Editing a nanobody against an HU family DNA-binding protein

The target is an HU family DNA-binding protein from Neisseriales.

Target sequence: MTKQDLIERITETMKIRYDRAVSKADVSALLDALGDVTTDRLKAGEDVPLPGIGKLVVKAKAARTGRNPKTGETIQIPAKHVPDFTPAKALKDAVA

Starting nanobody, numbered sequentially along its chain: EVQLVESGGGLVQAGGSLRLSCVASGIDFDLDKMAWYRQPPGNERDWVATIMGDVPVYADSVKGRFTVSRDNAKNTLYLQMNSLEPEDTATYYCWDISKEIWGQGTLVTVSS

Here is the predicted structure of the unmutated complex.
């Protein structure tokens, strides 16, 4: 499924299931805005809910040692923030 | 009951420095994500910096000038602000992200 396929499926679902005529351009802008808001909020450390899907979170990963896969040399991997996803129970149950 | 109390704000000339403090009561800082926000006069609150564990992240506008740190023994979050500019004028708030608790704010005014 491409981004364009997703936009089209959402647009059709809005019409069929929710009786709301929306343009593909508006759906595309909404999805882009969701990405922008998500990035800003996760950078600040806030969780972002995706109703019916789960939530996006940010975690701290501790500093650790690793190995360069090409050379075998030991390297230091610094502590950092990483994004993560917590699926909603309903979603987990549906795909089980 | 959890409370966050900011202090250290005041009037400073451009190029100067201030250190803000945020003292927590009723919480353990080693359990939570903490952040600094600021609200310039007549504007909305803007994110400044977050610390989670030992890892800070900064807004681009303050990177290299501001440093967030904490002292868990004192339940205190700090914001060291250097090379202050008039655009840094705002009420500064600390925020416990996990508990969704704001402090009362401390005013910083940077004169040109």
């Amino acid at each position: 499924m491409t981004k364009q396929d997703l936009i089209e499926r959402i647009t059709e679902t809005m019409k069929i299931r929710y009786d709301r005529a929306v343009s593909k351009a508006d759906v595309s802008a909404l999805l882009d805005a969701l990405g922008d808001v998500t990035t800003d909020r996760l950078k600040a450390g806030e969780d972002v809910p995706l109703p019916g899907i789960g939530k996006l979170v940010v975690k701290a990963k501790a500093a650790r040692t690793g190995r360069n896969p090409k050379t075998g040399e030991t390297i230091q991997i610094p502590a950092k923030h990483v994004p993560d996803f917590t699926p909603a129970k309903a979603l987990k149950d549906a795909v089980a | 009951e959890v409370q966050l109390v900011e202090s250290g704000g005041g009037l400073v000339q451009a190029g100067g420095s201030l250190r803000l403090s945020c003292v927590a009561s009723g919480i353990d800082f080693d359990l939570d994500k903490m952040a600094w926000y600021r609200q310039p006069p007549g504007n909305e609150r803007d994110w400044v910096a977050t610390i989670m564990g030992d890892v800070p992240v900064y807004a681009d506008s303050v990177k290299g000038r501001f440093t967030v740190s904490r002292d868990n023994a004192k339940n205190t979050l700090y914001l060291q602000m250097n090379s202050l500019e008039p655009e840094d004028t705002a009420t500064y708030y600390c925020w416990d992200i996990s508990k969704e608790i704001w402090g009362q704010g401390t005013l910083v005014t940077v004169s040109s």

The structures and binding outcomes described here all come from computational prediction, and none has been measured.

Step 1. If we introduce F to I at position 29 of the binder, what we expect to see is steady binding. This CDR1 residue has no lasting contact with the target as either phenylalanine or isoleucine, so the exchange of one nonpolar side chain for another probably goes unfelt at the interface. The starting design remains the running best.

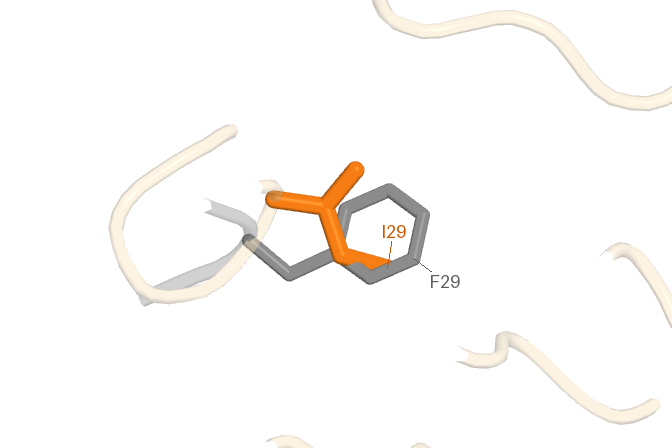
F to I at position 29, with the old side chain gray and the new one orange; target residues, blue in the close-ups, are too distant to appear here. Throughout, dashed lines are the polar contacts of just the one model drawn; the discussion ignores those that don't recur across predictions.

Step 2. The I to A substitution at position 97 sharply reduces predicted affinity for the target. In CDR3, the binder's I97 rests against G45 and E46 in a target loop, whereas the alanine variant cannot be placed on the target with confidence. Glycine leaves its backbone exposed, and a likely reading is that isoleucine covers this patch in a way a lone methyl group cannot. The edit is dropped.

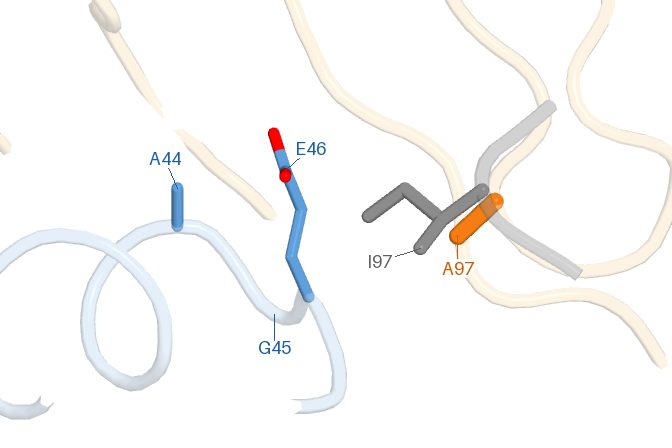
I to A at position 97, beside target residues A44, G45 and E46.

Step 3. Should the binder carry E to K at position 100, its predicted affinity for the target will rise. The glutamate in CDR3 has no persistent partner on the target, but the lysine forms a salt bridge with the target's E46. The hydrogen bonding around that carboxylate also changes, as the binder's W95 gains a bond to it and the binder's Y37 loses one. Replacing a like charge with an opposite one near E46 plausibly accounts for the gain. The K100 variant becomes the running best.

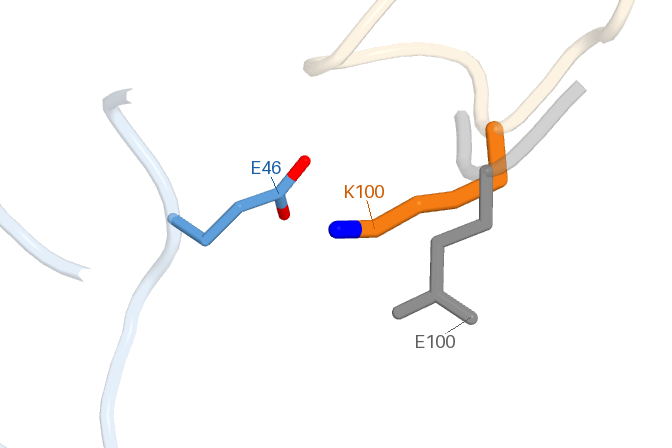
E to K at position 100, with the target's E46.

Step 4. If we introduce I to Y at position 97, what the prediction shows is much looser binding. The isoleucine's contact with the target's G45 and E46 gives way to a complex with no dependable arrangement. Tyrosine supplies more surface, but as a long, flat ring with a polar tip, and it may be the wrong shape to lie against this loop. The running best keeps I97.

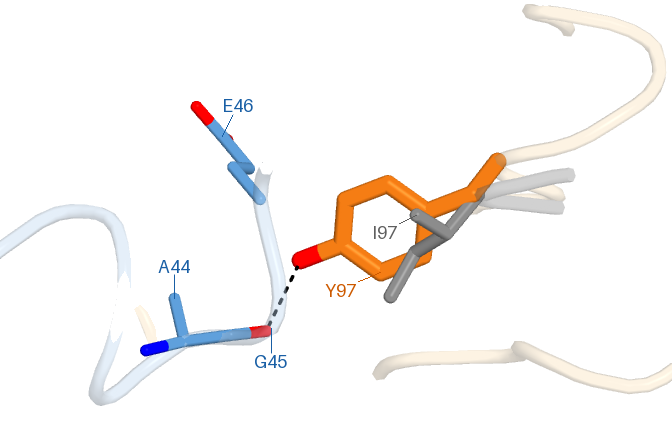
I to Y at position 97, near the target's A44, G45 and E46.

Step 5. The I to W substitution at position 97 greatly reduces computed affinity for the target. Again the model finds no convincing way to seat the binder once the isoleucine against the target's G45 and E46 is gone. With one smaller and two larger side chains all faring badly, the site appears to depend on a particular fit, for which hydrophobic bulk is no substitute. The edit is not kept.

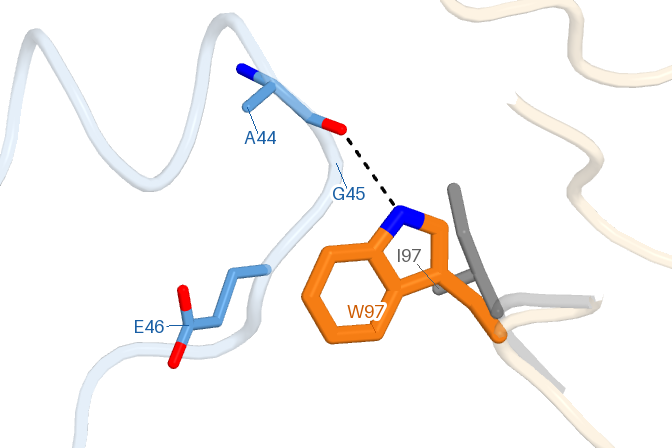
I to W at position 97, with A44, G45 and E46 of the target.

Step 6. Should the binder carry Y to A at position 58, its predicted affinity for the target will hold steady. This CDR2 residue only grazes the target's K43, whether it is tyrosine or alanine. Since a whole aromatic ring can go with so little consequence, it probably contributes little to recognition. The running best is unchanged and retains the tyrosine.

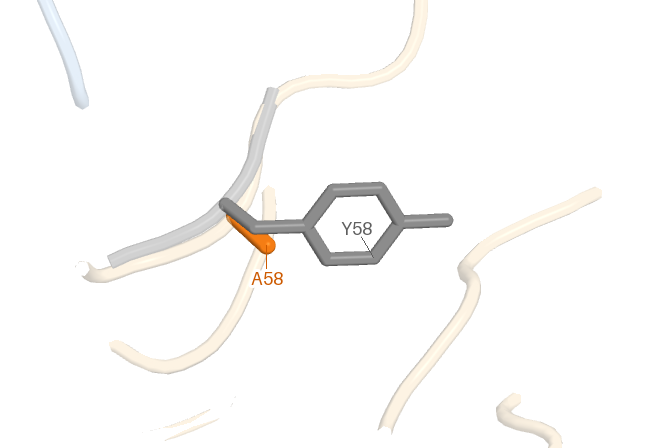
Y to A at position 58, with no target residue near enough to be drawn.

Step 7. If we introduce T to S at position 50, G to L at position 53 and I to V at position 97, what we expect to see is far looser binding. In CDR2 of the running best, T50 lies against the target's A44 and hydrogen bonds to its backbone, while G53 brushes the target's A60. The binder's I97 covers the target's G45 and E46. The variant yields no trustworthy complex. Two of the edits each remove one carbon from a contacting side chain, and the third adds bulk where there was none, so any could be responsible. All three are dropped.

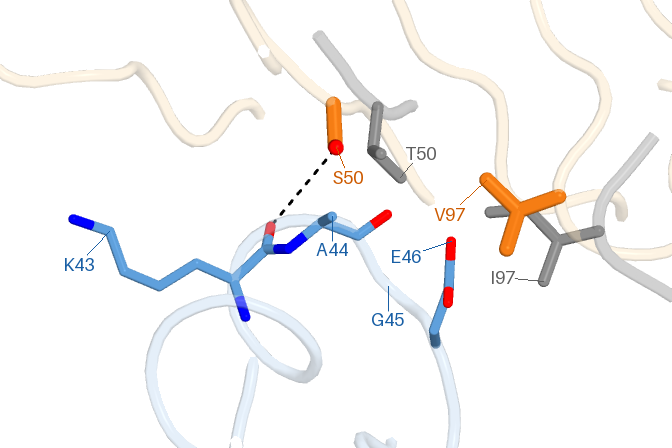
T to S at position 50 and I to V at position 97, alongside target residues K43 to E46.

Step 8. The M to I substitution at position 52 enhances predicted affinity for the target. The methionine in CDR2 lies across the target's strand residues V58, K59, A60 and H81, and isoleucine keeps all of these except K59. Nearby, the binder's V55 gains contact with the target's A60, while the binder's V57 loses the target's K43. The benefit may come from a shorter, less flexible side chain that settles on the nonpolar V58 and A60 with less freedom to surrender. I52 joins K100 in the running best.

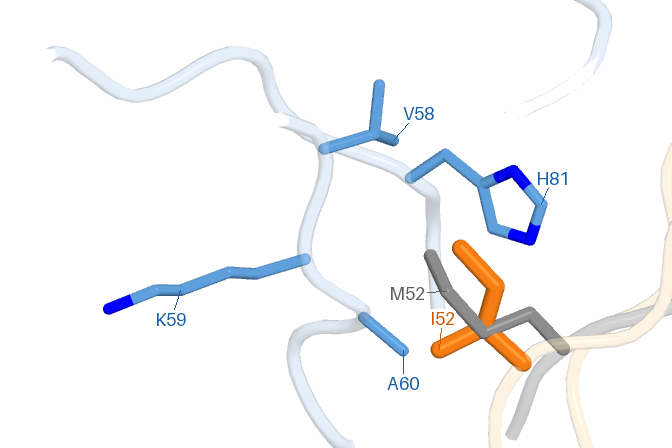
M to I at position 52, with the target's V58, K59, A60 and H81.

Step 9. Should the binder carry K to R at position 33, I to Y at position 52 and I to Y at position 97, its predicted affinity will fall steeply. Beforehand, K33 in CDR1 hydrogen bonds to the backbone of the target's G45 and V58, the binder's I52 meets the target's V58, A60 and H81, and its I97 touches the target's G45. Afterward the binder's placement is too uncertain to assign contacts. Y97 alone was very damaging in step 4 and could suffice here, so little can be learned about the other two edits. None is carried forward.

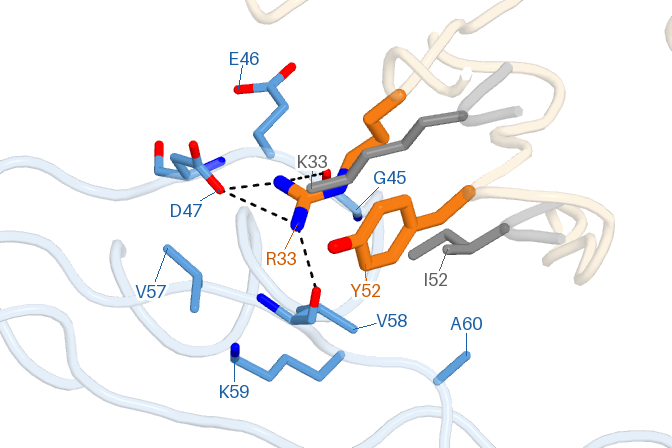
K to R at position 33 and I to Y at position 52, among target residues G45 to D47 and V57 to A60.

Step 10. If we introduce F to I at position 29, L to G at position 31 and V to G at position 57, what the model leads us to expect is tighter binding. The two CDR1 positions, 29 and 31, have no stable target contact before or after. In CDR2, valine at position 57 leans on the target's H81, which glycine only skims. Elsewhere the binder's I97 regains contact with the target's E46, and its K33 loses both a hydrogen bond and side-chain contact with the target's G45. These changes do not clearly explain the gain. I29 alone made no difference in step 1, but the credit cannot be assigned within this group. All three edits enter the running best.

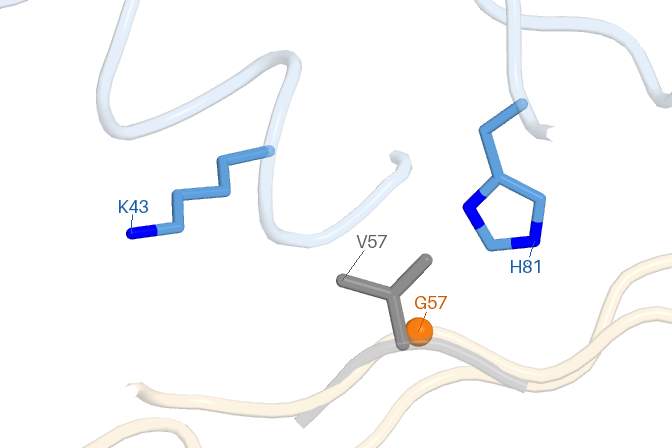
V to G at position 57, with target residues K43 and H81.

Step 11. The I to K substitution at position 97 strongly reduces predicted affinity for the target. Lysine still lies against the target's G45 and E46, but forms no salt bridge with the acid. The binder's Y37 trades its hydrogen bond to the target's R41 for one to E46, and the binder's W95 loses its bond to E46. A flexible, charged chain seems a poor stand-in for isoleucine's compact shape, and may disturb the neighboring polar contacts. Proximity to an acid is thus no guarantee that lysine will help. The running best stands.

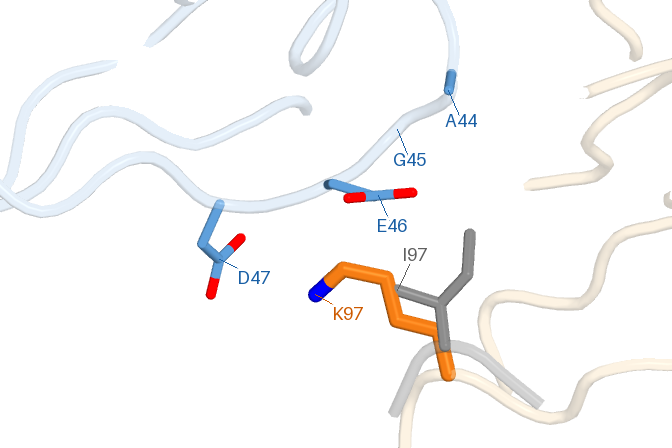
I to K at position 97, beside the target's A44, G45, E46 and D47.

Step 12. Should the binder carry P to S at position 56, its computed affinity for the target will fall. Both residues make only glancing contact with the target's H81, so the contacts offer no explanation. Proline restricts the backbone, and it may help hold the adjacent V55 of CDR2 in position against the target. The running best keeps P56.

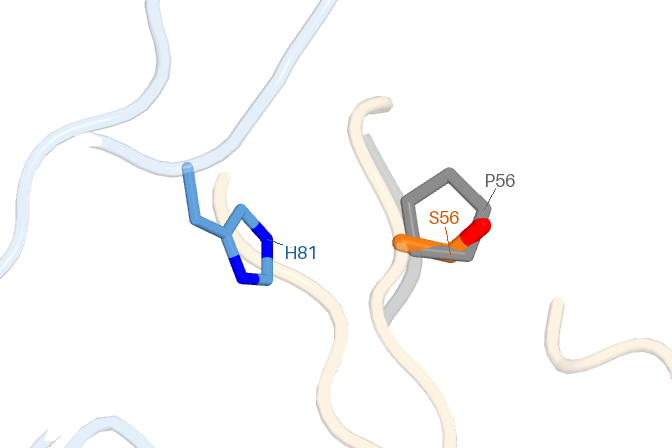
P to S at position 56, near the target's H81.

Step 13. If we introduce I to Q at position 52, what we expect to see is much looser binding. Isoleucine reaches the target's V58, A60 and H81, whereas glutamine retains only A60. The binder's K33 recovers a hydrogen bond to the backbone of the target's G45, which evidently does not compensate. Glutamine is close to methionine in length, so its polar amide is the likelier problem on a patch that accepts methionine and prefers isoleucine. The edit is discarded.

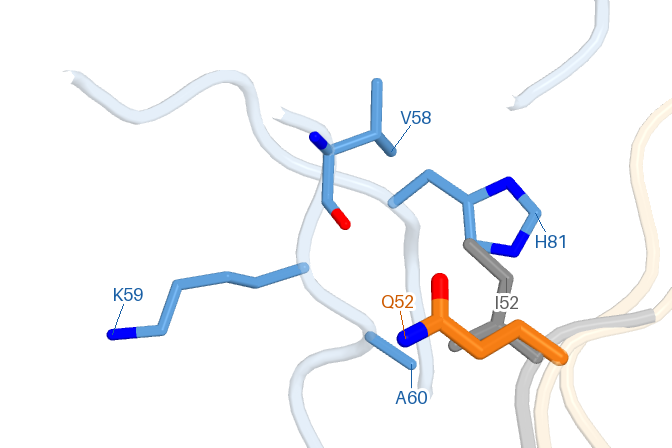
I to Q at position 52, with V58, K59, A60 and H81 of the target.

Step 14. Together, the substitutions T to V at position 50, I to P at position 52 and V to L at position 55 greatly reduce predicted affinity for the target. All three alter contacting residues in CDR2. T50 hydrogen bonds to the backbone of the target's A44, and I52 covers the target's V58, A60 and H81. V55 nestles against the target's A60, A79, K80 and H81, with a backbone hydrogen bond to H81. No reliable binding geometry emerges for the variant. Valine lacks threonine's hydroxyl, proline constrains the backbone and leucine branches farther out than valine, but their effects cannot be separated. The running best is unchanged.

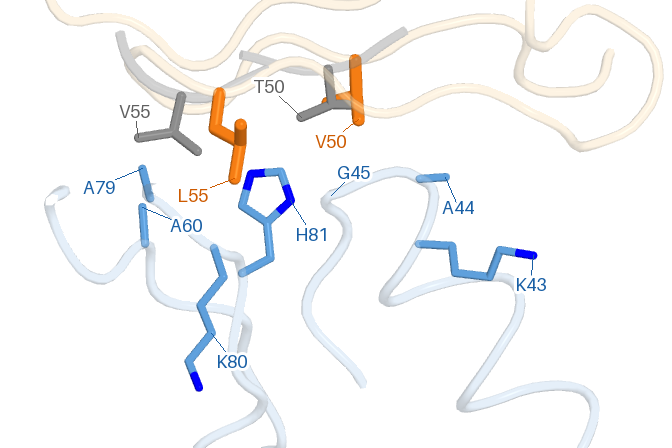
V to L at position 55 and T to V at position 50, with target residues K43 to G45, A60 and A79 to H81.

Step 15. Should the binder carry I to M at position 29, K to R at position 33 and K to E at position 100, its predicted affinity will fall. Position 29 stays clear of the target. R33 preserves the lysine's salt bridge with the target's D47, but hydrogen bonds to the backbone of the target's G45 instead of V58. E100 forfeits the salt bridge with the target's E46, and the hydrogen bond to E46 passes from the binder's W95 back to its Y37. This reversal of step 3 is a plausible cause, although the other edits may contribute. None is kept.

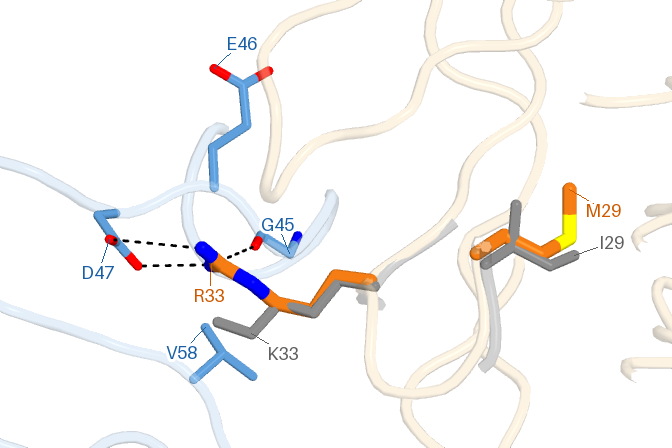
K to R at position 33 and I to M at position 29, with the target's G45, E46, D47 and V58.

Step 16. If we introduce K to L at position 33, V to W at position 55 and G to L at position 57, what the prediction shows is far looser binding. The binder's K33 pairs with the target's D47 and the backbone of its V58, and leucine can make neither polar contact. Tryptophan greatly enlarges the side chain that meets the target's A60 and A79 to H81, while L57 adds bulk where glycine just reaches H81. The model cannot settle on a bound position for this variant. Lost charge pairing and crowding are both possible causes, and the edits are dropped.

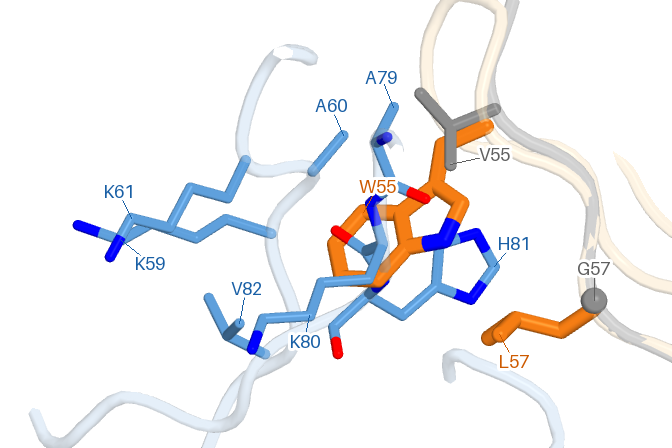
V to W at position 55 and G to L at position 57, laid onto the earlier design's pose beside target residues K59 to K61 and A79 to V82.

The overall best is the design reached in step 10, which differs from the start by I29, G31, I52, G57 and K100. It is predicted to bind far better than the starting nanobody, and its modelled interface is moderately confident.

Final sequence: EVQLVESGGGLVQAGGSLRLSCVASGIDIDGDKMAWYRQPPGNERDWVATIIGDVPGYADSVKGRFTVSRDNAKNTLYLQMNSLEPEDTATYYCWDISKKIWGQGTLVTVSS

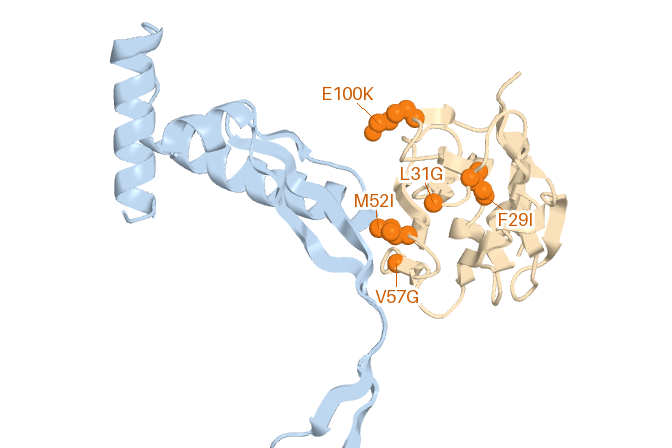
The whole final complex, with the target pale blue, the binder pale orange and the side chains that differ from the start as orange spheres.

The predictions favor a binder that engages two parts of this target. One is the helix end and loop from R41 to D47. Here the clearest preferences are for isoleucine at binder position 97, against the target's G45 and E46, and for lysine at position 100, paired with E46. Around them, the binder's W95 hydrogen bonds to the target's E46, Y37 to R41 and T50 to the backbone of A44. The binder's W47 rests on the target's K43 and A44, and its K33 links the target's D47 with the backbone of V58. These supporting residues are never edited alone, so the case for keeping them rests mainly on their contacts.

The other part is the strand surface around the target's V58, A60 and H81. The predictions favor a compact nonpolar side chain at binder position 52, with isoleucine the best of those tried. V55 extends the contact to the target's A79 and K80, and proline is preferred to serine at binder position 56. Binder positions 29 and 58 appear tolerant of the edits tried singly, and the glycines at 31 and 57 are supported only as part of a group. The changes to avoid are shrinking I97, replacing it with an aromatic or a lysine, placing a polar amide at position 52, and leaving an acid at position 100 near the target's E46.